# Fitting an antibody to a cold-shock domain

The surface our antibody covers centers on a short helical turn of isoleucine and leucine, flanked by strands and loops bearing aromatic, polar and charged side chains. It belongs to a 'cold-shock' DNA-binding domain-containing protein from Pedobacter.

Here is the target: MRKGIVTHIDILLGKGFIEDENQQDISFPLNYTHHSIQTGSIVEFDIALGTDGLFATDVQSIASNEAVMTG

And here is the starting antibody Fv: VH: QVQLVQSGAEVKKPGSSVKVSCKASGYTFTQAAYNWVRQAPGQGLEYLGIILPLLDLINYNEKFKGRVTITADKSTSTAYMELSSLRSEDTAVYYCARIEIPESGSDESKEVWGQGTMVTVSS VL: DVVMTQSPLSLPVTLGQPASISCRSSQSLVNFYGSNLLYWFQQRPGQSPRRLIYQASNRASGVPDRFSGSGSGTDFTLKISRVEAEDVGVYYCMQVLDNRQTFGQGTKLEIK

Numbering runs sequentially along each chain, without an antibody numbering scheme. Every structure and every shift in binding we discuss is a computer prediction, not a measurement. We compare each variant with the parent sequence, meaning the best design up to that point.

## Tyrosine in place of light-chain Ser35

We begin in CDR-L1, where Ser35 has no lasting contact with the target. Introduced into the parent sequence, tyrosine produces a predicted gain in binding, and we keep it.

The ring lies against target Leu13, Lys15 and Phe17, probably filling space that serine cannot reach. Several heavy-chain contacts also rearrange.

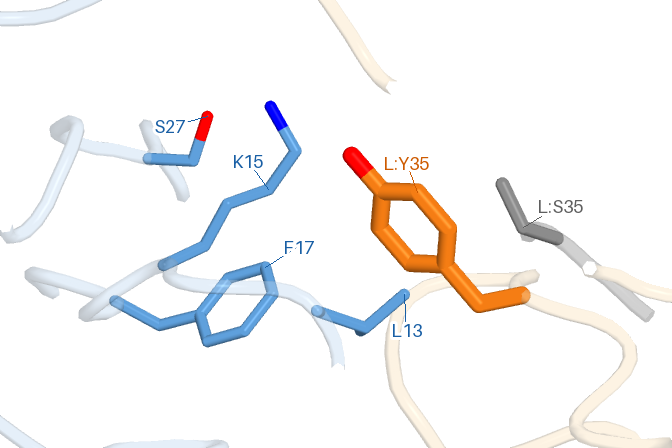
Tyrosine (orange) in place of light-chain Ser35 (gray), with target Leu13, Lys15, Phe17 and Ser27 in blue. Here and below, any dashes link polar atoms that lie close in one sampled model; the text goes by what most predictions agree on, which may be fewer bonds.

## Proline in place of heavy-chain Ser104

In CDR-H3, Ser104 rests against target Phe55. Checked in silico, proline looks like an upgrade, so it joins the parent sequence.

In this model it meets target Pro29 and Asn31 instead. Proline adds nonpolar surface and restricts the backbone, which may hold the loop in a suitable shape.

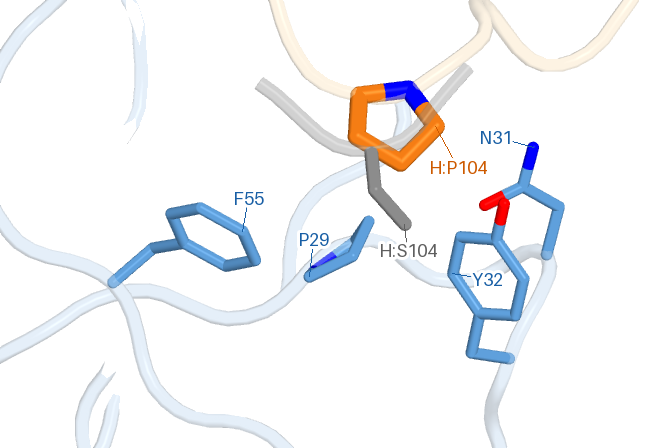
Proline in place of heavy-chain Ser104, with target Pro29, Asn31, Tyr32 and Phe55.

## Histidine in place of heavy-chain Leu52

Leu52, in CDR-H2, only grazes target Ile11 and Leu30. Against this target, histidine makes for a far worse predicted binder, and leucine stays.

The variant cannot be placed reliably on the target, so we have no contacts to interpret. A rigid, polar ring may sit badly between those aliphatic side chains.

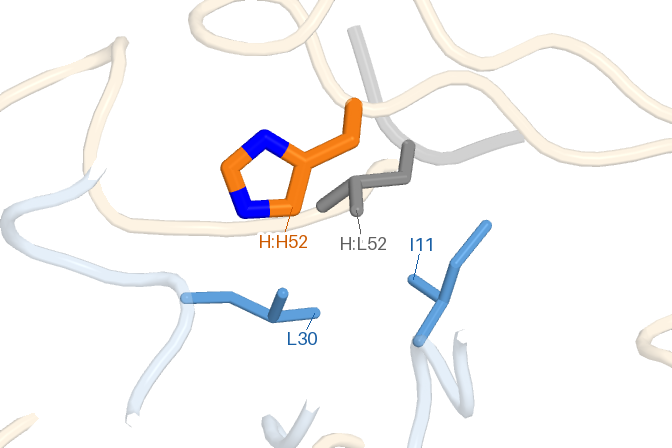
Histidine in place of heavy-chain Leu52, with target Ile11 and Leu30.

## Threonine in place of light-chain Tyr35

Back in CDR-L1, Tyr35 covers target Leu13, Lys15 and Phe17. Put into the parent sequence, threonine produces a loss in computed binding, so we retain tyrosine.

Like serine, threonine makes no consistent contact. All three residues carry a hydroxyl, which suggests that the ring's size and reach are what count.

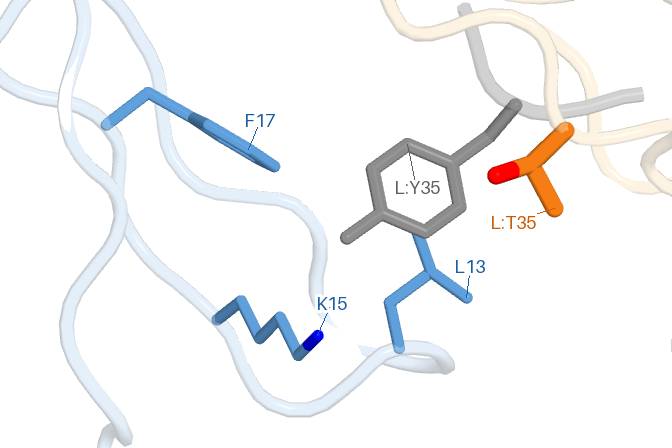
Threonine in place of light-chain Tyr35, with target Leu13, Lys15 and Phe17.

## Proline in place of heavy-chain Leu55

Leu55, in CDR-H2, nestles against target Ile9, Thr33 and His35. Checked computationally, proline looks like a large downgrade, and we set it aside.

It merely brushes target Leu30 and Thr33, and heavy-chain Leu57 loses target Ile9 too. Proline probably lacks the reach and may also distort this loop.

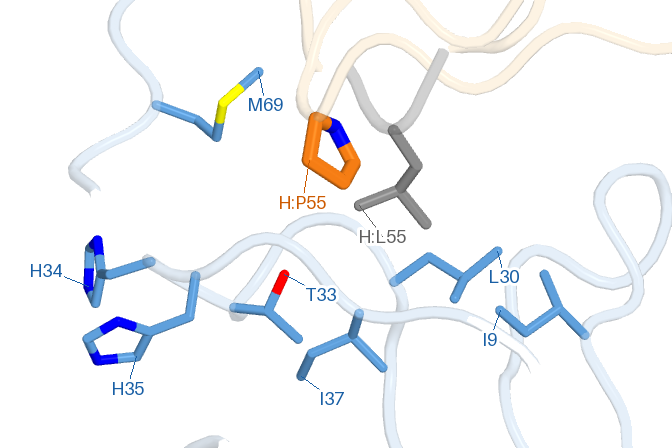
Proline in place of heavy-chain Leu55, with target Ile9, Leu30, Thr33 and His35.

## Serine in place of light-chain Asn99

Asn99, in CDR-L3, hydrogen-bonds to the target backbone at Ile9 and Ile11 and lies against target Asp10 and Ile11. Serine makes for a worse modelled binder, so asparagine remains.

Those hydrogen bonds vanish, leaving only faint contact. Serine seems too short to reach the backbone, and extra packing around target Leu12 does not compensate.

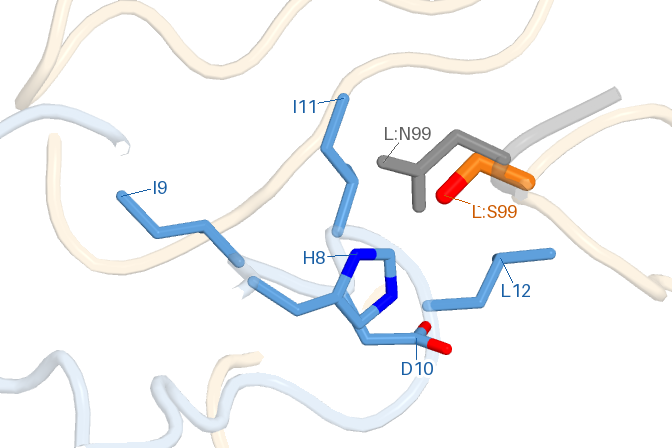
Serine in place of light-chain Asn99, with target Ile9, Asp10 and Ile11.

## Tyrosine in place of heavy-chain Leu52

We return to Leu52 and its light touch on target Ile11 and Leu30. Introduced into the parent sequence, tyrosine produces a large predicted loss in binding and is dropped.

Tyrosine does press against target Leu30 and hydrogen-bond to its backbone, but heavy-chain Leu55 comes off target Ile9. With histidine also faring badly, the likely lesson is that aromatic rings fit poorly here.

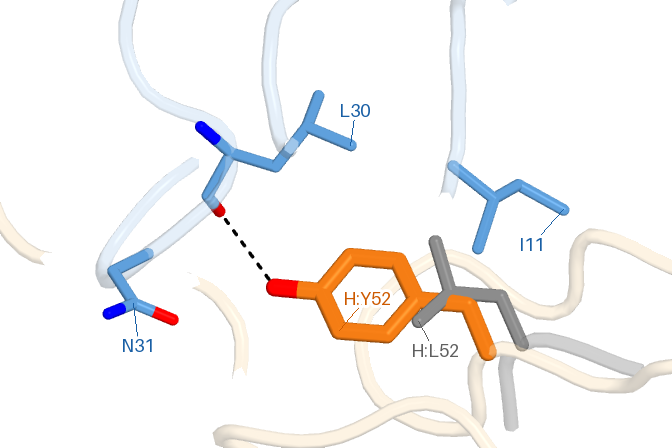
Tyrosine in place of heavy-chain Leu52, with target Ile11, Leu30 and Asn31.

## Tyrosine in place of heavy-chain Leu55

Recall that Leu55 contacts target Ile9, Thr33 and His35. In silico, tyrosine looks like a downgrade, and we stay with leucine.

The ring meets target Leu30 and Ile37, with hydrogen bonds to target Thr33 and the Leu30 backbone. Like proline, however, it gives up Ile9 and His35, suggesting that leucine's fit there is worth more than the new bonds.

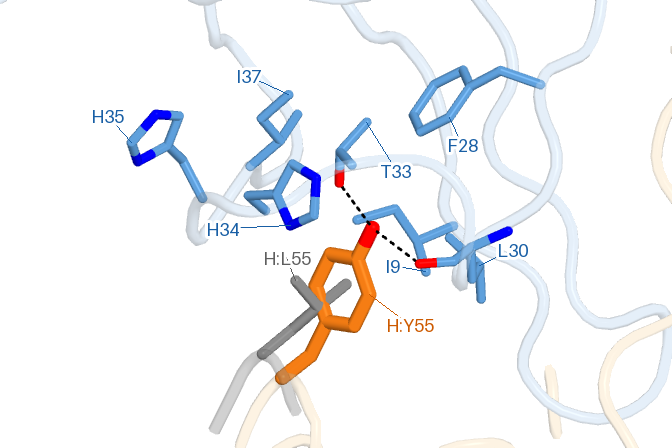
Tyrosine in place of heavy-chain Leu55, with target Ile9, Leu30, Thr33, His35 and Ile37.

## Glycine in place of light-chain Val96

Val96, in CDR-L3, sits against target Leu12. Glycine makes for a better predicted binder, and we carry it forward.

Glycine hardly reaches that leucine, which now packs with light-chain Gln101 instead of heavy-chain Ile99. Removing the branched side chain may let Leu12 settle more comfortably, though the contacts alone do not establish this.

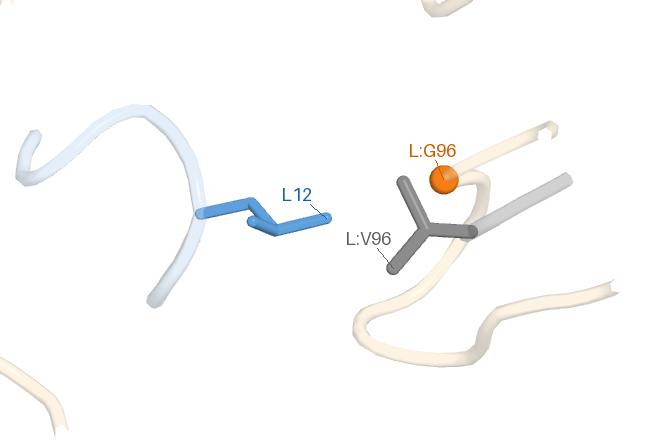
Glycine in place of light-chain Val96, with target Leu12.

## Lysine in place of heavy-chain Asp107

Asp107, in CDR-H3, forms a salt bridge with target Lys15 and a backbone hydrogen bond with target Asp52, whose negative charge lies close to its own. In the parent sequence, lysine produces no net change in predicted binding, so aspartate stays.

Lysine only skims Asp52. Losing the salt bridge may be offset by relieving the repulsion.

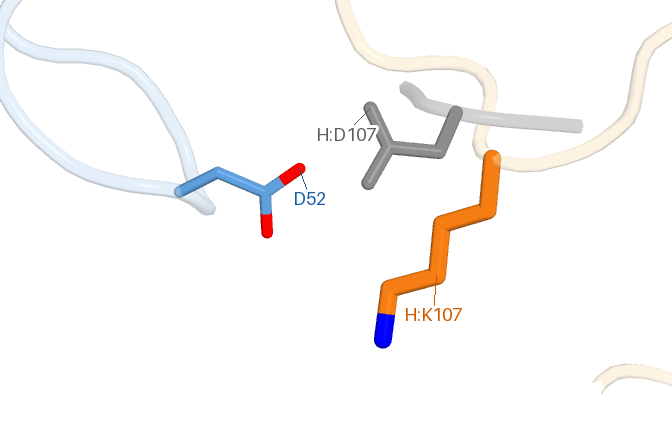
Lysine in place of heavy-chain Asp107, with target Asp52 and the old binder overlaid on the new pose.

## Tyrosine in place of heavy-chain Ala33

Ala33, in CDR-H1, scarcely reaches target Ile11. Checked in silico, tyrosine looks like a wash and is not adopted.

It contacts target Ile11 and Leu12, while heavy-chain Glu103 gains hydrogen bonds to target Asn31 and Tyr32. Heavy-chain Pro102 leaves target Leu13, so gains and losses may cancel.

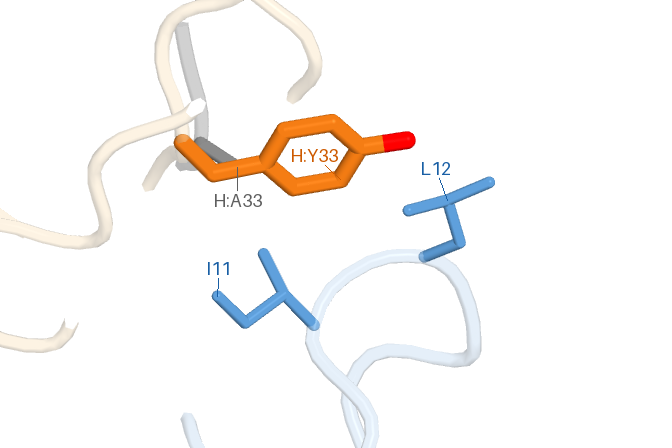
Tyrosine in place of heavy-chain Ala33, with target Ile11 and Leu12.

## Leucine in place of heavy-chain Ile99

Ile99, in CDR-H3, now has only marginal contact with target Leu12. Leucine makes for an essentially unchanged binder in the model, and we keep isoleucine.

Leucine's contact is just as faint, so branching probably matters little here, even though heavy-chain Ile101 and Pro102 shed some packing.

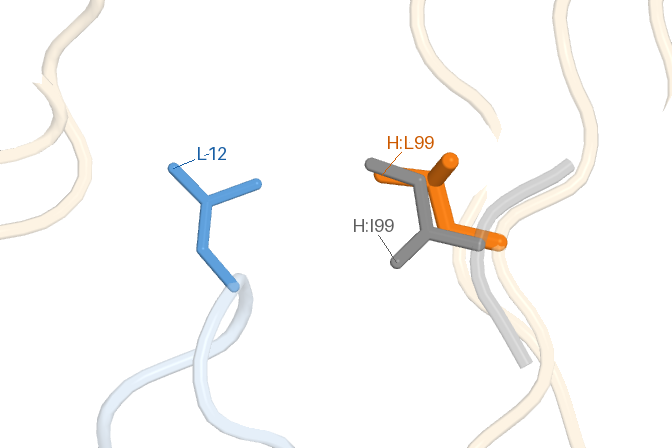
Leucine in place of heavy-chain Ile99, with target Leu12.

## Glycine in place of heavy-chain Asp107

Consider Asp107 again, paired with target Lys15 and close to target Asp52. Introduced into the parent sequence, glycine leaves expected binding about the same and is not retained.

It makes no steady contact, although heavy-chain Glu103 gains a hydrogen bond to target Tyr32. As with lysine, the result suggests that aspartate's attraction and repulsion roughly balance.

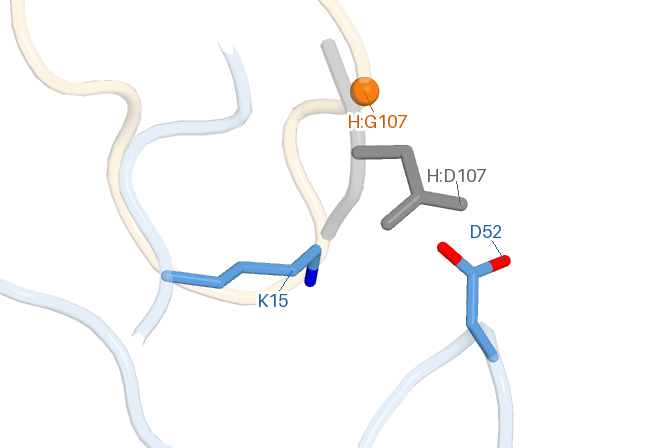
Glycine in place of heavy-chain Asp107, with target Lys15 and Asp52.

## Leucine in place of light-chain Tyr33

Tyr33, in CDR-L1, hydrogen-bonds to target Thr7 and lies across target His8, Phe17 and Asp25. Checked computationally, leucine looks like a downgrade, so tyrosine stays.

Leucine keeps Phe17 and Asp25 but loses Thr7 and His8. Spanning these target strands seems to take both the flat ring and its hydroxyl.

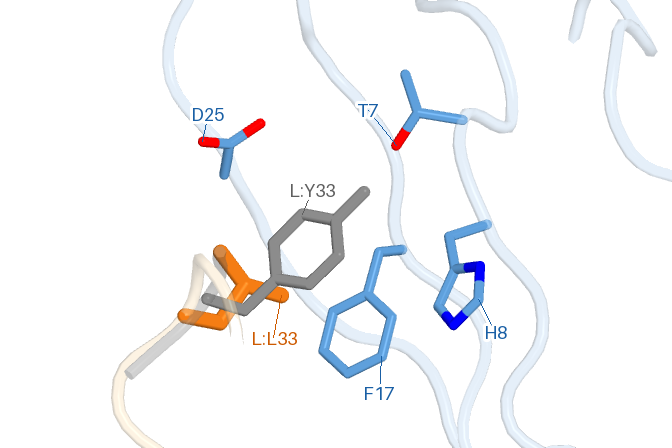
Leucine in place of light-chain Tyr33, with target Thr7, His8, Phe17 and Asp25.

## Valine in place of heavy-chain Leu57

Leu57, in CDR-H2, touches target Ile9 and Ile11. Valine makes for a comparable predicted binder, and the parent sequence stands.

The shorter side chain holds only Ile11. Reaching Ile9 from here appears dispensable, perhaps because heavy-chain Leu55 still covers it.

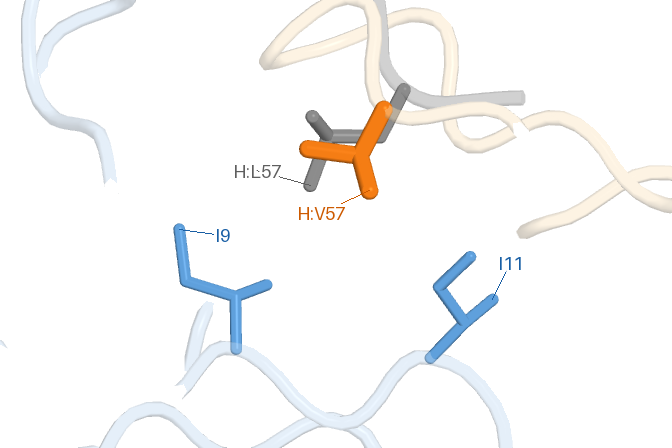
Valine in place of heavy-chain Leu57, with target Ile9 and Ile11.

## Serine in place of heavy-chain Gly105

Gly105, in CDR-H3, hydrogen-bonds through its backbone to target Thr51 and Asp52. Placed in the parent sequence, serine produces no net change in computed binding, so glycine remains.

Serine just brushes Thr51, and heavy-chain Asp107 loses its salt bridge. The contacts do not explain why these losses cost so little.

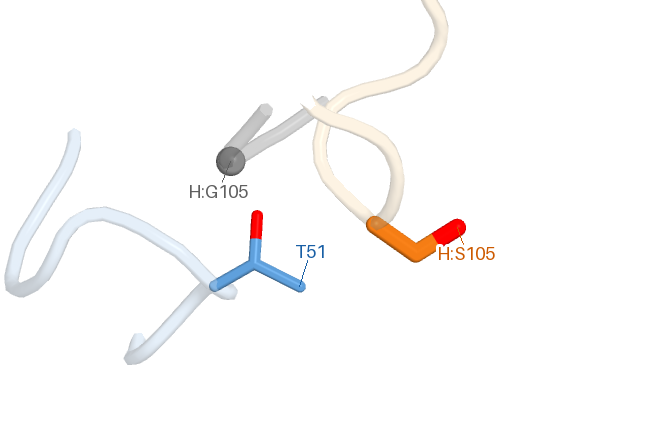
Serine in place of heavy-chain Gly105, with target Thr51 and the old binder overlaid on the new pose.

## What this target wants from a binder

The best design combines tyrosine in place of light-chain Ser35, proline in place of heavy-chain Ser104 and glycine in place of light-chain Val96. It is predicted to bind far better than the start, with moderate confidence in the modelled interface.

Here is its sequence: VH: QVQLVQSGAEVKKPGSSVKVSCKASGYTFTQAAYNWVRQAPGQGLEYLGIILPLLDLINYNEKFKGRVTITADKSTSTAYMELSSLRSEDTAVYYCARIEIPEPGSDESKEVWGQGTMVTVSS VL: DVVMTQSPLSLPVTLGQPASISCRSSQSLVNFYGYNLLYWFQQRPGQSPRRLIYQASNRASGVPDRFSGSGSGTDFTLKISRVEAEDVGVYYCMQGLDNRQTFGQGTKLEIK

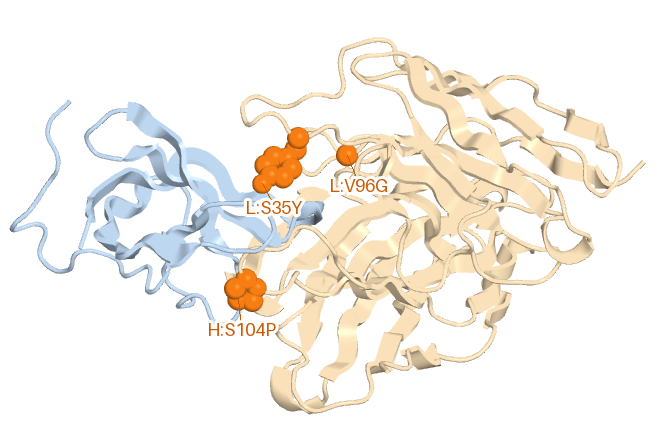
The whole final complex, with the target pale blue, the binder pale orange and side chains that differ from the start as orange spheres.

On the light chain, the predictions favor tyrosines at 33 and 35 to cover the surface around target Phe17, asparagine at 99 to reach the target backbone, and glycine at 96 beside target Leu12. On the heavy chain, they favor leucines at 52 and 55, facing target Ile11 and Ile9, and proline at 104 against target Pro29 and Phe55.

They argue against aromatic rings at heavy-chain 52, proline or tyrosine at heavy-chain 55, and smaller side chains at light-chain 33, 35 and 99. Heavy-chain 33, 57, 99, 105 and 107 tolerate the changes tried. Overall, the predictions favor a close fit around the target's hydrophobic patch, and added hydrogen bonds do not make up for disturbing it.